# Minibinder mutations against a bacterial DUF6265 domain-containing protein

Target, a bacterial DUF6265 domain-containing protein: MKTIRPTICFVLFITTALVHAATAQTQGSPPAEIKLVDLGFIAGLWQGELAGGLTEEHWSMPEGDNMMGMFRYVKEGKAIFYEFMLIEQTVNGPVLRLKHFNPGLIGWEEKAEVYSYPLLAFQPNNAVFERPDQQSRLTFQRTAGNTLLIVLEQKKPDGSQSKDEFKYTLKP

Starting binder: EYELDENGDPPFDPHEAQRAFFEFLEIVDERARENGEEEASFTEEEVREYVEGYGSRQKEQFFELARVARELD

The predicted pose of the binder on its target:
């Protein structure tokens, strides 16, 4: 989908500029300046539903150079798959990394095969991570005190774009 | 930069496997609801048709997801 646009959107189209300025102008810091403490809005035990199954995602608070995440999808009494995730601090900013597992912890990815999503854009309560090949993007948005939206945007084999929305509620 | 594997397939994309699986489940659930069925079901052939055109690693992971979700056959 669209990336953050530079501030080239001048006031040539005032009504359109107001809407596009809200979406095209980012006031966030450059990714290299973002620290994991700025991503603390992601931390929590999150539960939601997708395709008739339970989605659950748990993120630790930042500690040192990392945040840990885990995900499970459970449908009709069975765990279908899991993810283990990290957000790691690098000199160029935070990077999200993940691997997937079938039940029994049988990995989808090979030992050294890992998919990395450098932070692409940041604003308070909103972080966008994207693979360098632009095939996949993950957006984390704290939509309220007890709600988190995670959007996975993926390029399909036919070249078209798709979007999955994981709507989460914080559990006590 | 990505590189194609020795068979000319793009690198394995786990999030595409995940996305396709959720989409498939929604299609199956909708069909069950339209037919008045209490439980969604699907066959191995239906899964194979759905993933036609995918690379072999994508198909294999999709089949495993489908097998775990339901007993294929």
């Amino acid at each position: 989908m669209k990336t953050i646009r530079p501030t080239i959107c001048f006031v040539l189209f005032i009504t359109t500029a107001l809407v596009h300025a809200a979406t095209a102008q980012t006031q966030g810091s450059p990714p290299a300046e973002i620290k994991l403490v700025d991503l603390g809005f992601i931390a929590g035990l999150w539960q939601g539903e997708l395709a008739g199954g339970l989605t659950e995602e748990h993120w630790s608070m930042p500690e040192g150079d990392n945040m840990m995440g885990m995900f499970r999808y459970v449908k009709e009494g069975k765990a279908i798959f899991y993810e283990f995730m990290l957000i790691e601090q690098t000199v160029n900013g935070p990077v999200l990394r993940l691997k997937h597992f079938n039940p029994g912890l049988i990995g989808w990815e090979e030992k050294a095969e890992v998919y990395s999503y450098p932070l692409l854009a940041f604003q308070p309560n909103n972080a966008v991570f994207e693979r360098p090949d632009q095939q996949s993007r993950l957006t984390f948005q704290r939509t309220a005190g007890n709600t988190l939206l995670i959007v996975l945007e993926q390029k399909k084999p036919d070249g078209s774009q798709s979007k999955d929305e994981f709507k989460y509620t914080l559990k006590p | 930069e990505y590189e194609l594997d020795e068979n000319g397939d793009p690198p394995f994309d786990p999030h595409e496997a995940q996305r396709a699986f959720f989409e498939f489940l929604e299609i199956v659930d909708e069909r069950a609801r339209e037919n008045g069925e209490e439980e969604a079901s699907f066959t191995e052939e239906e899964v194979r048709e759905y993933v036609e055109g995918y690379g072999s690693r994508q198909k294999e992971q999709f089949f495993e997801l489908a097998r775990v979700a339901r007993e294929l056959d």

All structures and binding outcomes here are computational predictions, and none comes from an assay.

## Round 1: D13→N, E64→D, L65→K

Predicted consequence of D13→N, E64→D and L65→K: much weaker binding than the reference, meaning the best design so far, here the starting binder. In the reference, binder loop residue D13 forms a salt bridge with target R131 and a hydrogen bond with Q154. On helix 3, E64 grazes target N102, and L65 rests against target F81 and W108. The variant has no reliable pose. Removing a paired charge or placing lysine in an aromatic patch could each be responsible.

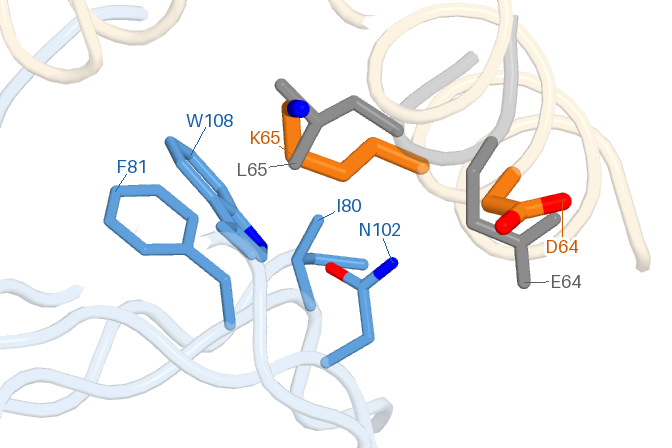
Binder L65→K and E64→D near target I80, F81, N102 and W108, with old side chains gray, new ones orange and target residues blue. Here and below, any dashes link polar atoms that lie close in one sampled model; the text counts only contacts that most of the models share.

## Round 2: F12→M, E23→L

As modelled, F12→M with E23→L is a large loss for binding. Binder loop residue F12 lies against target W108, and its backbone hydrogen-bonds to target Y115. E23, on helix 1, only brushes target K156. The variant cannot be placed with confidence. Flexible methionine may be a poor substitute for a flat ring, though the mutations are not separated.

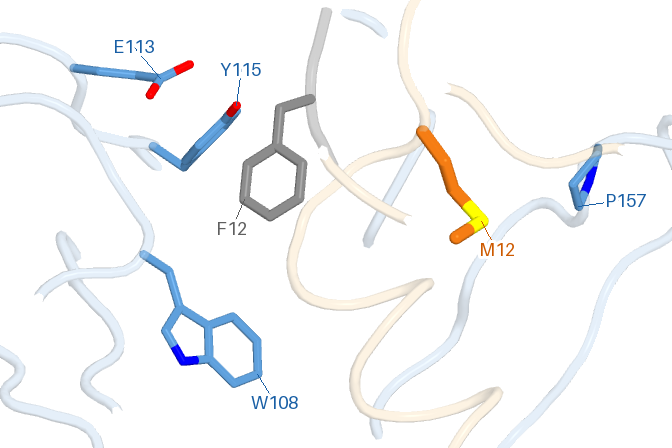
Binder F12→M overlaid on the reference pose, with target W108, E113, Y115 and P157.

## Round 3: E16→Y, R19→V, Q61→Y

In the E16→Y, R19→V, Q61→Y variant, predicted binding is weaker than in the reference. On helix 1, Y16 keeps the contact with target P157 and adds Q154 and K156, while V19 trades target K156 and S162 for D164. On helix 3, Y61 stays against target W108 but hydrogen-bonds to E109 and Y115 instead of N102.

Binder Y2 and F12 gain contacts, but F12, H15 and F22 lose target W108, L98 and F166, respectively. The new contacts apparently do not repay those lost.

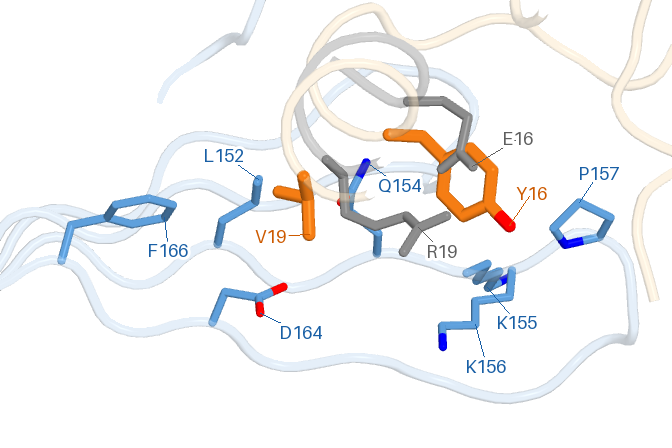
Binder E16→Y and R19→V near target Q154, K156, P157 and D164.

## Round 4: Q61→L

Computed consequence of Q61→L: greatly weakened binding. Binder Q61 leans on target W108 and hydrogen-bonds to N102, and with leucine there no dependable pose emerges. Leucine is similar in size but has no polar side-chain group, so this lone mutation suggests that hydrogen bonding matters here.

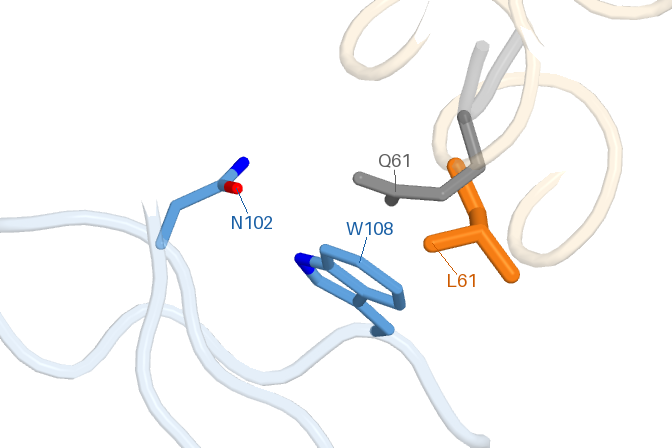
Binder Q61→L beside target N102 and W108.

## Round 5: E16→D, E64→T, L65→I

The prediction for E16→D, E64→T and L65→I is a heavy loss for binding. In the reference, binder E16 meets target P157, E64 skims N102, and L65 covers F81 and W108. The variant's placement is uncertain. Threonine and isoleucine branch close to the backbone, which might disturb helix 3 or its fit.

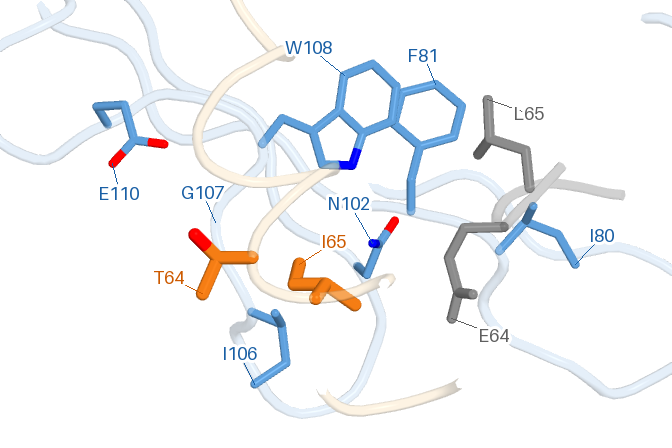
Binder L65→I and E64→T overlaid on the reference pose, with target I80, F81, N102 and W108.

## Round 6: Y54→M, E64→Q

With Y54→M and E64→Q, binding is expected to be far weaker than in the reference. Binder Y54, in a loop, and E64 make only glancing contact with target P157 and N102, respectively. Such light contacts do not explain why the variant lacks a convincing pose.

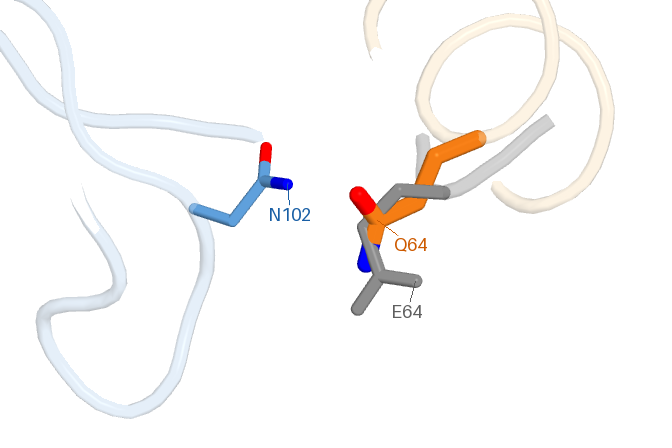
Binder E64→Q beside target N102.

## Round 7: E16→N, F22→H, Q61→K

Predicted consequence of E16→N, F22→H and Q61→K: sharply weakened binding. Binder F22, on helix 1, sits among target L50, Y73, F81 and F166, a hydrophobic pocket that probably suits polar histidine poorly. The other mutations alter the binder's partners for target P157, N102 and W108. No trustworthy pose results, and the cost cannot be assigned to one mutation.

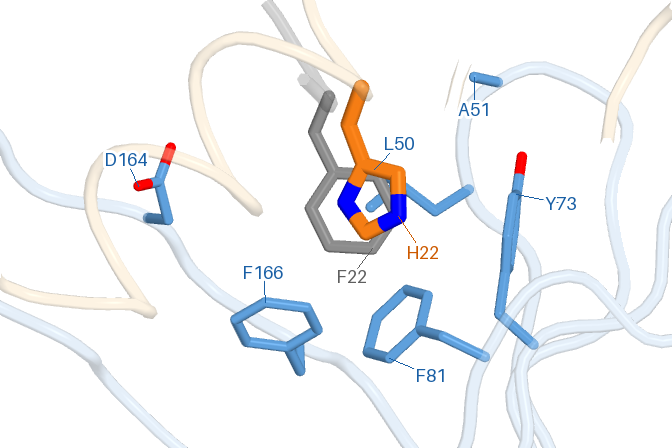
Binder F22→H among target L50, Y73, F81 and F166.

## Round 8: E39→S, Q61→N

As computed, E39→S with Q61→N is a loss for binding. Serine removes a binder loop charge that lies near the similarly charged target E76. However, the shorter N61 keeps target W108 without the hydrogen bond to N102. Binder P14, E16 and L25 also lose target W108, P157 and K75, respectively. These losses may outweigh any relief from repulsion.

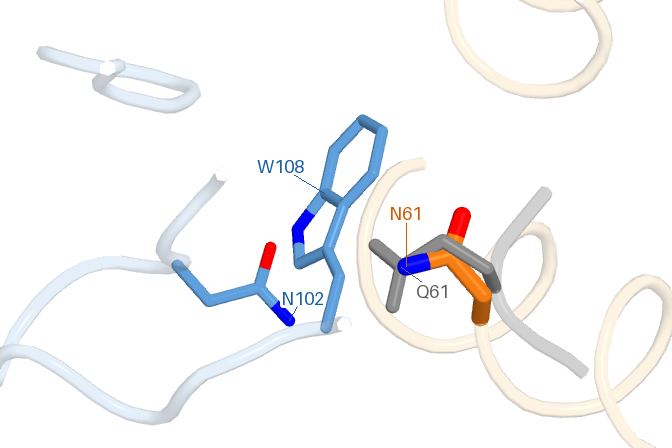
Binder Q61→N beside target N102 and W108.

## Round 9: Y54→L, E64→R, D73→K

In the Y54→L, E64→R, D73→K variant, the modelled bond with the target is much weaker than in the reference. Binder Y54 and E64 only skim target P157 and N102, and the terminal D73 has no lasting contact. The variant finds no reliable position, for reasons these contacts do not reveal.

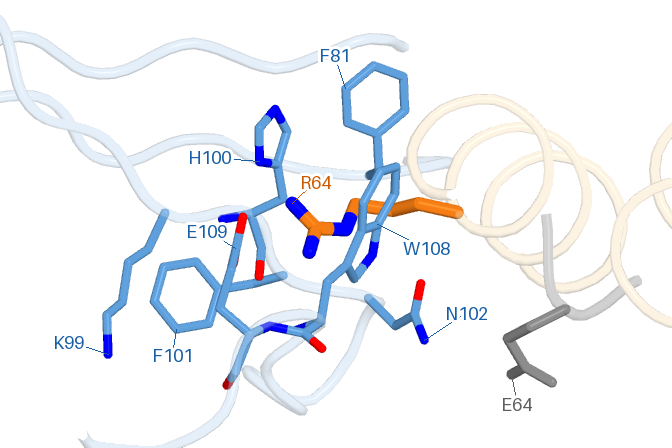
Binder E64→R overlaid on the reference pose, with target F81, H100, N102, W108 and E109.

## Round 10: E16→D, E64→K, V68→T

Expected consequence of E16→D, E64→K and V68→T: roughly preserved binding. The shorter binder D16 loosens its contact with target P157 and brushes Q154, while K64 grazes target N102 as glutamate does. On helix 3, T68 keeps target I80 and exchanges P103 for K78. Threonine's valine-like shape may explain the tolerance. The starting binder remains the reference.

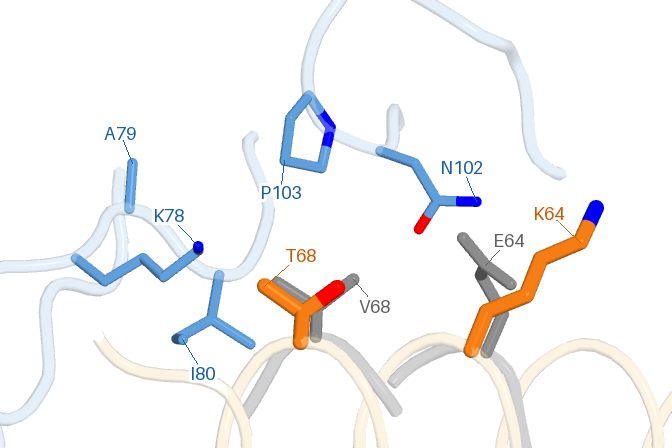
Binder V68→T and E64→K near target K78, I80, N102 and P103.

## Round 11: D13→E, F22→S

In the prediction, D13→E with F22→S is a major loss for binding, and the variant has no credible pose. Glutamate keeps binder D13's charge but may be too long for the same links to target R131 and Q154. Serine would leave the target pocket around binder F22 largely empty. Either could account for the result.

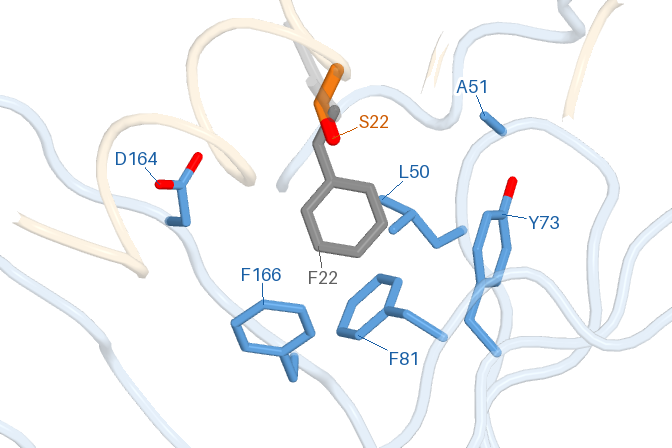
Binder F22→S among target L50, Y73, F81 and F166.

## Round 12: F12→V, E64→I, L65→Q

With F12→V, E64→I and L65→Q, computed binding is far weaker than in the reference. Binder F12 and L65 both contact target W108, whereas E64 is peripheral. The variant's pose is unresolved, but shrinking one partner of the tryptophan and making another polar plausibly undermines that patch.

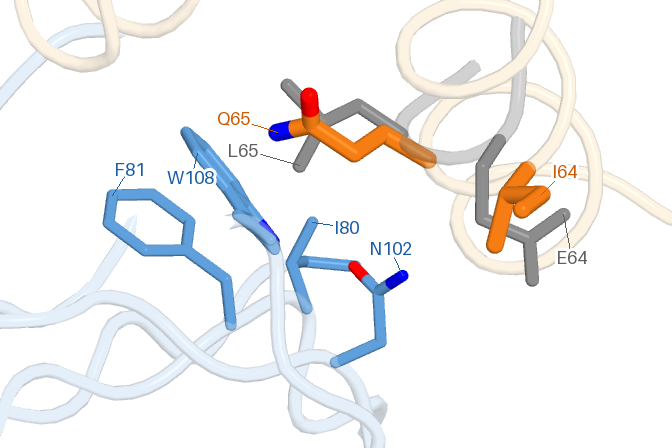
Binder L65→Q and E64→I near target I80, F81, N102 and W108.

## Round 13: A69→L

Predicted consequence of A69→L: strengthened binding. On helix 3, alanine scarcely reaches target I80. Leucine settles against target K75, E76 and I80, with a backbone hydrogen bond to K78. Elsewhere, binder H15 gains a hydrogen bond to target E83, and binder F22 and L65 gain target A51 and I80, respectively.

The larger side chain probably fills spare room at the interface edge, where even charged residues offer nonpolar stems. This variant becomes the reference.

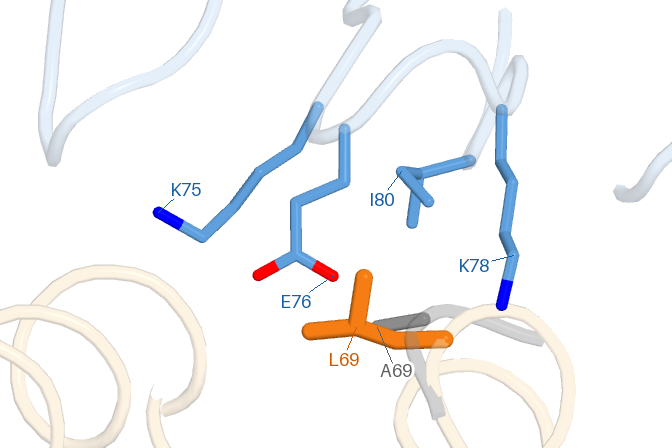
Binder A69→L near target K75, E76, K78 and I80.

## Round 14: E26→W, L65→I, L69→K

As modelled, combining E26→W, L65→I and L69→K is a large loss for binding. On helix 1, W26 replaces firm contact with target A51 by faint touches there, at L50 and near the target's N-terminus. Binder I65 keeps target I80 and W108 but loses F81, and K69 holds none of leucine's contacts. Hydrogen bonds from binder D13 to target Q154 and from H15 to E83 also disappear. Poorer helix 3 packing is a likely contributor.

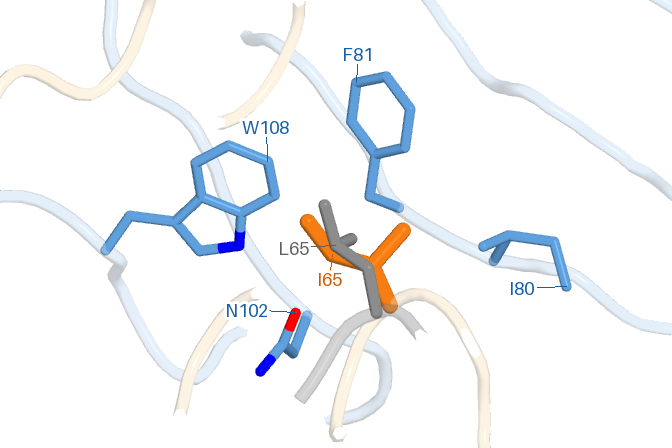
Binder L65→I near target I80, F81, N102 and W108.

## Round 15: E52→A, V68→N

In the E52→A, V68→N variant, the predicted bond with the target is stronger than in the reference. Binder loop position 52 has no stable target contact before or after. N68 retains valine's packing against target I80 and P103, and adds hydrogen bonds to the I80 backbone and N102. The amide is the more visible explanation, although neither mutation is tested alone. Both carry forward.

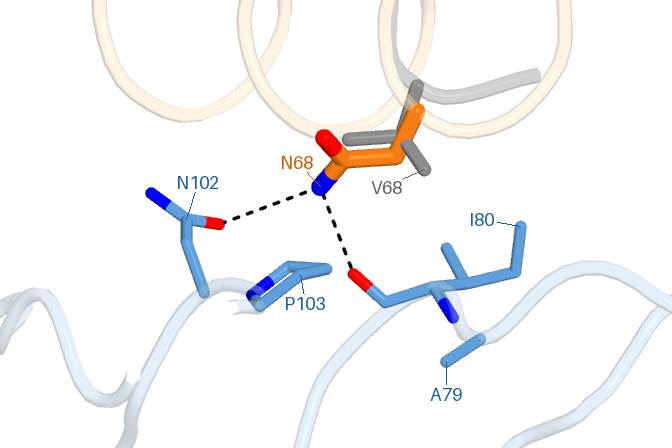
Binder V68→N near target A79, I80, N102 and P103.

## Round 16: F21→R, D29→E

Computed consequence of F21→R and D29→E: greatly weakened binding. On helix 1, F21 rests on target I80, whereas R21 turns to W108. E29 keeps the salt bridge with target K75 but brings its charge near target E76. Binder A17, Q18 and Q61 gain interactions with W108, while P14 loses it and H15 loses hydrogen bonds to target E83 and H100. Both repulsion and rearranged packing may contribute.

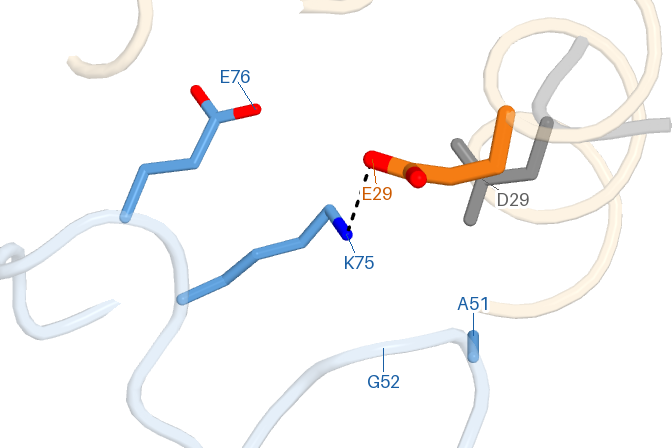
Binder D29→E near target A51, G52, K75 and E76.

## Round 17: A17→V, L25→V, E39→P

The prediction for A17→V, L25→V and E39→P is a gain for binding. On helix 1, V17 presses against target W108, which alanine hardly reaches, while V25 keeps target K75 but gives up A51 and Y73. In the loop, P39 still touches target E76, now without a repelling charge. Binder R70 loses both a salt bridge to target E76 and an unfavorable approach to K78.

Better tryptophan coverage and less repulsion may outweigh the losses, but individual effects are unknown. All three mutations join the reference.

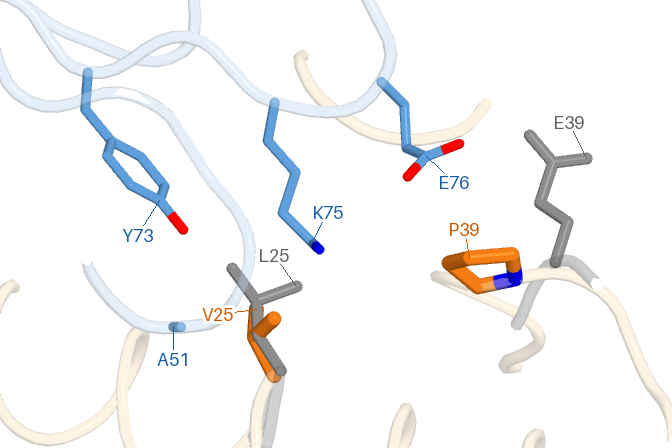
Binder L25→V and E39→P near target A51, Y73, K75 and E76.

## Round 18: R19→K

In the R19→K variant, expected binding is far weaker than in the reference. Binder R19, on helix 1, lies against target Q154 and K156 despite sharing the latter's positive charge. Lysine preserves that charge yet yields no reliable pose. Arginine's broad, flat tip may be what fits, consistent with the loss in round 3, where valine occupies this position. R19 stays.

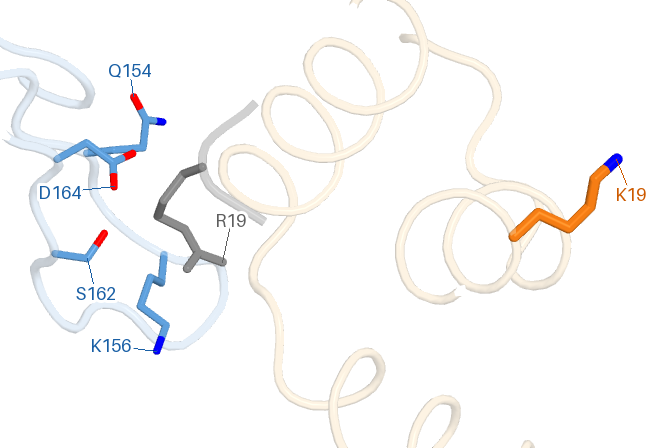
Binder R19→K overlaid on the reference pose, with target Q154, K156, S162 and D164.

## The design with A17→V, L25→V, E39→P, E52→A, V68→N and A69→L

The best design overall comes from round 17. It is predicted to bind far better than the starting binder, and its interface is modelled with confidence.

Final binder: EYELDENGDPPFDPHEVQRAFFEFVEIVDERARENGEEPASFTEEEVREYVAGYGSRQKEQFFELARNLRELD

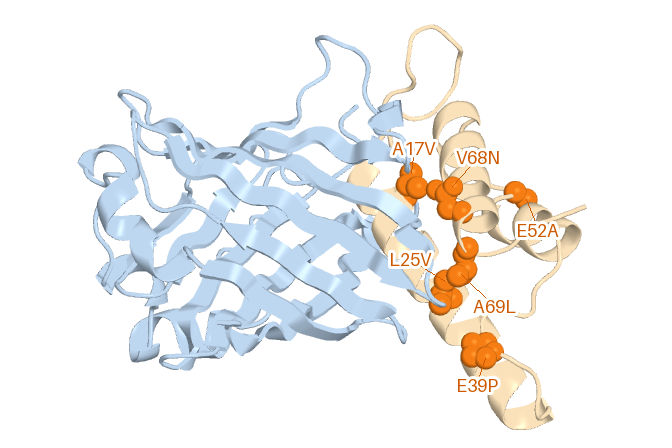
The final complex, with the target pale blue, the binder pale orange and side chains that differ from the start as orange spheres.

## What this target wants from a binder

The predictions favor hydrophobic cover over the target's nonpolar patches. Binder F12, P14, V17 and L65 surround target W108, and binder F22 fills the pocket of target L50, Y73, F81 and F166. Binder F21, L65 and L69 cover target I80. Leucine at 69 is the only gain traced to a single mutation.

Around this packing, the favored designs have well-placed polar groups. Binder Q61 and N68 hydrogen-bond to target N102, and binder H15 to target E83, H100 and Y117. Binder D13, D29 and R57 pair with target R131, K75 and E113, respectively. An uncharged residue at binder position 39 appears to suit nearby target E76.

Single mutations argue against leucine at 61 and lysine at 19. With less certainty, combined mutations argue against replacing the binder's interface phenylalanines or L65, putting lysine at 69, or lengthening the aspartates at 13 and 29. In these predictions, keeping a residue's charge or size is not always enough, and its shape and hydrogen-bonding groups also seem to count.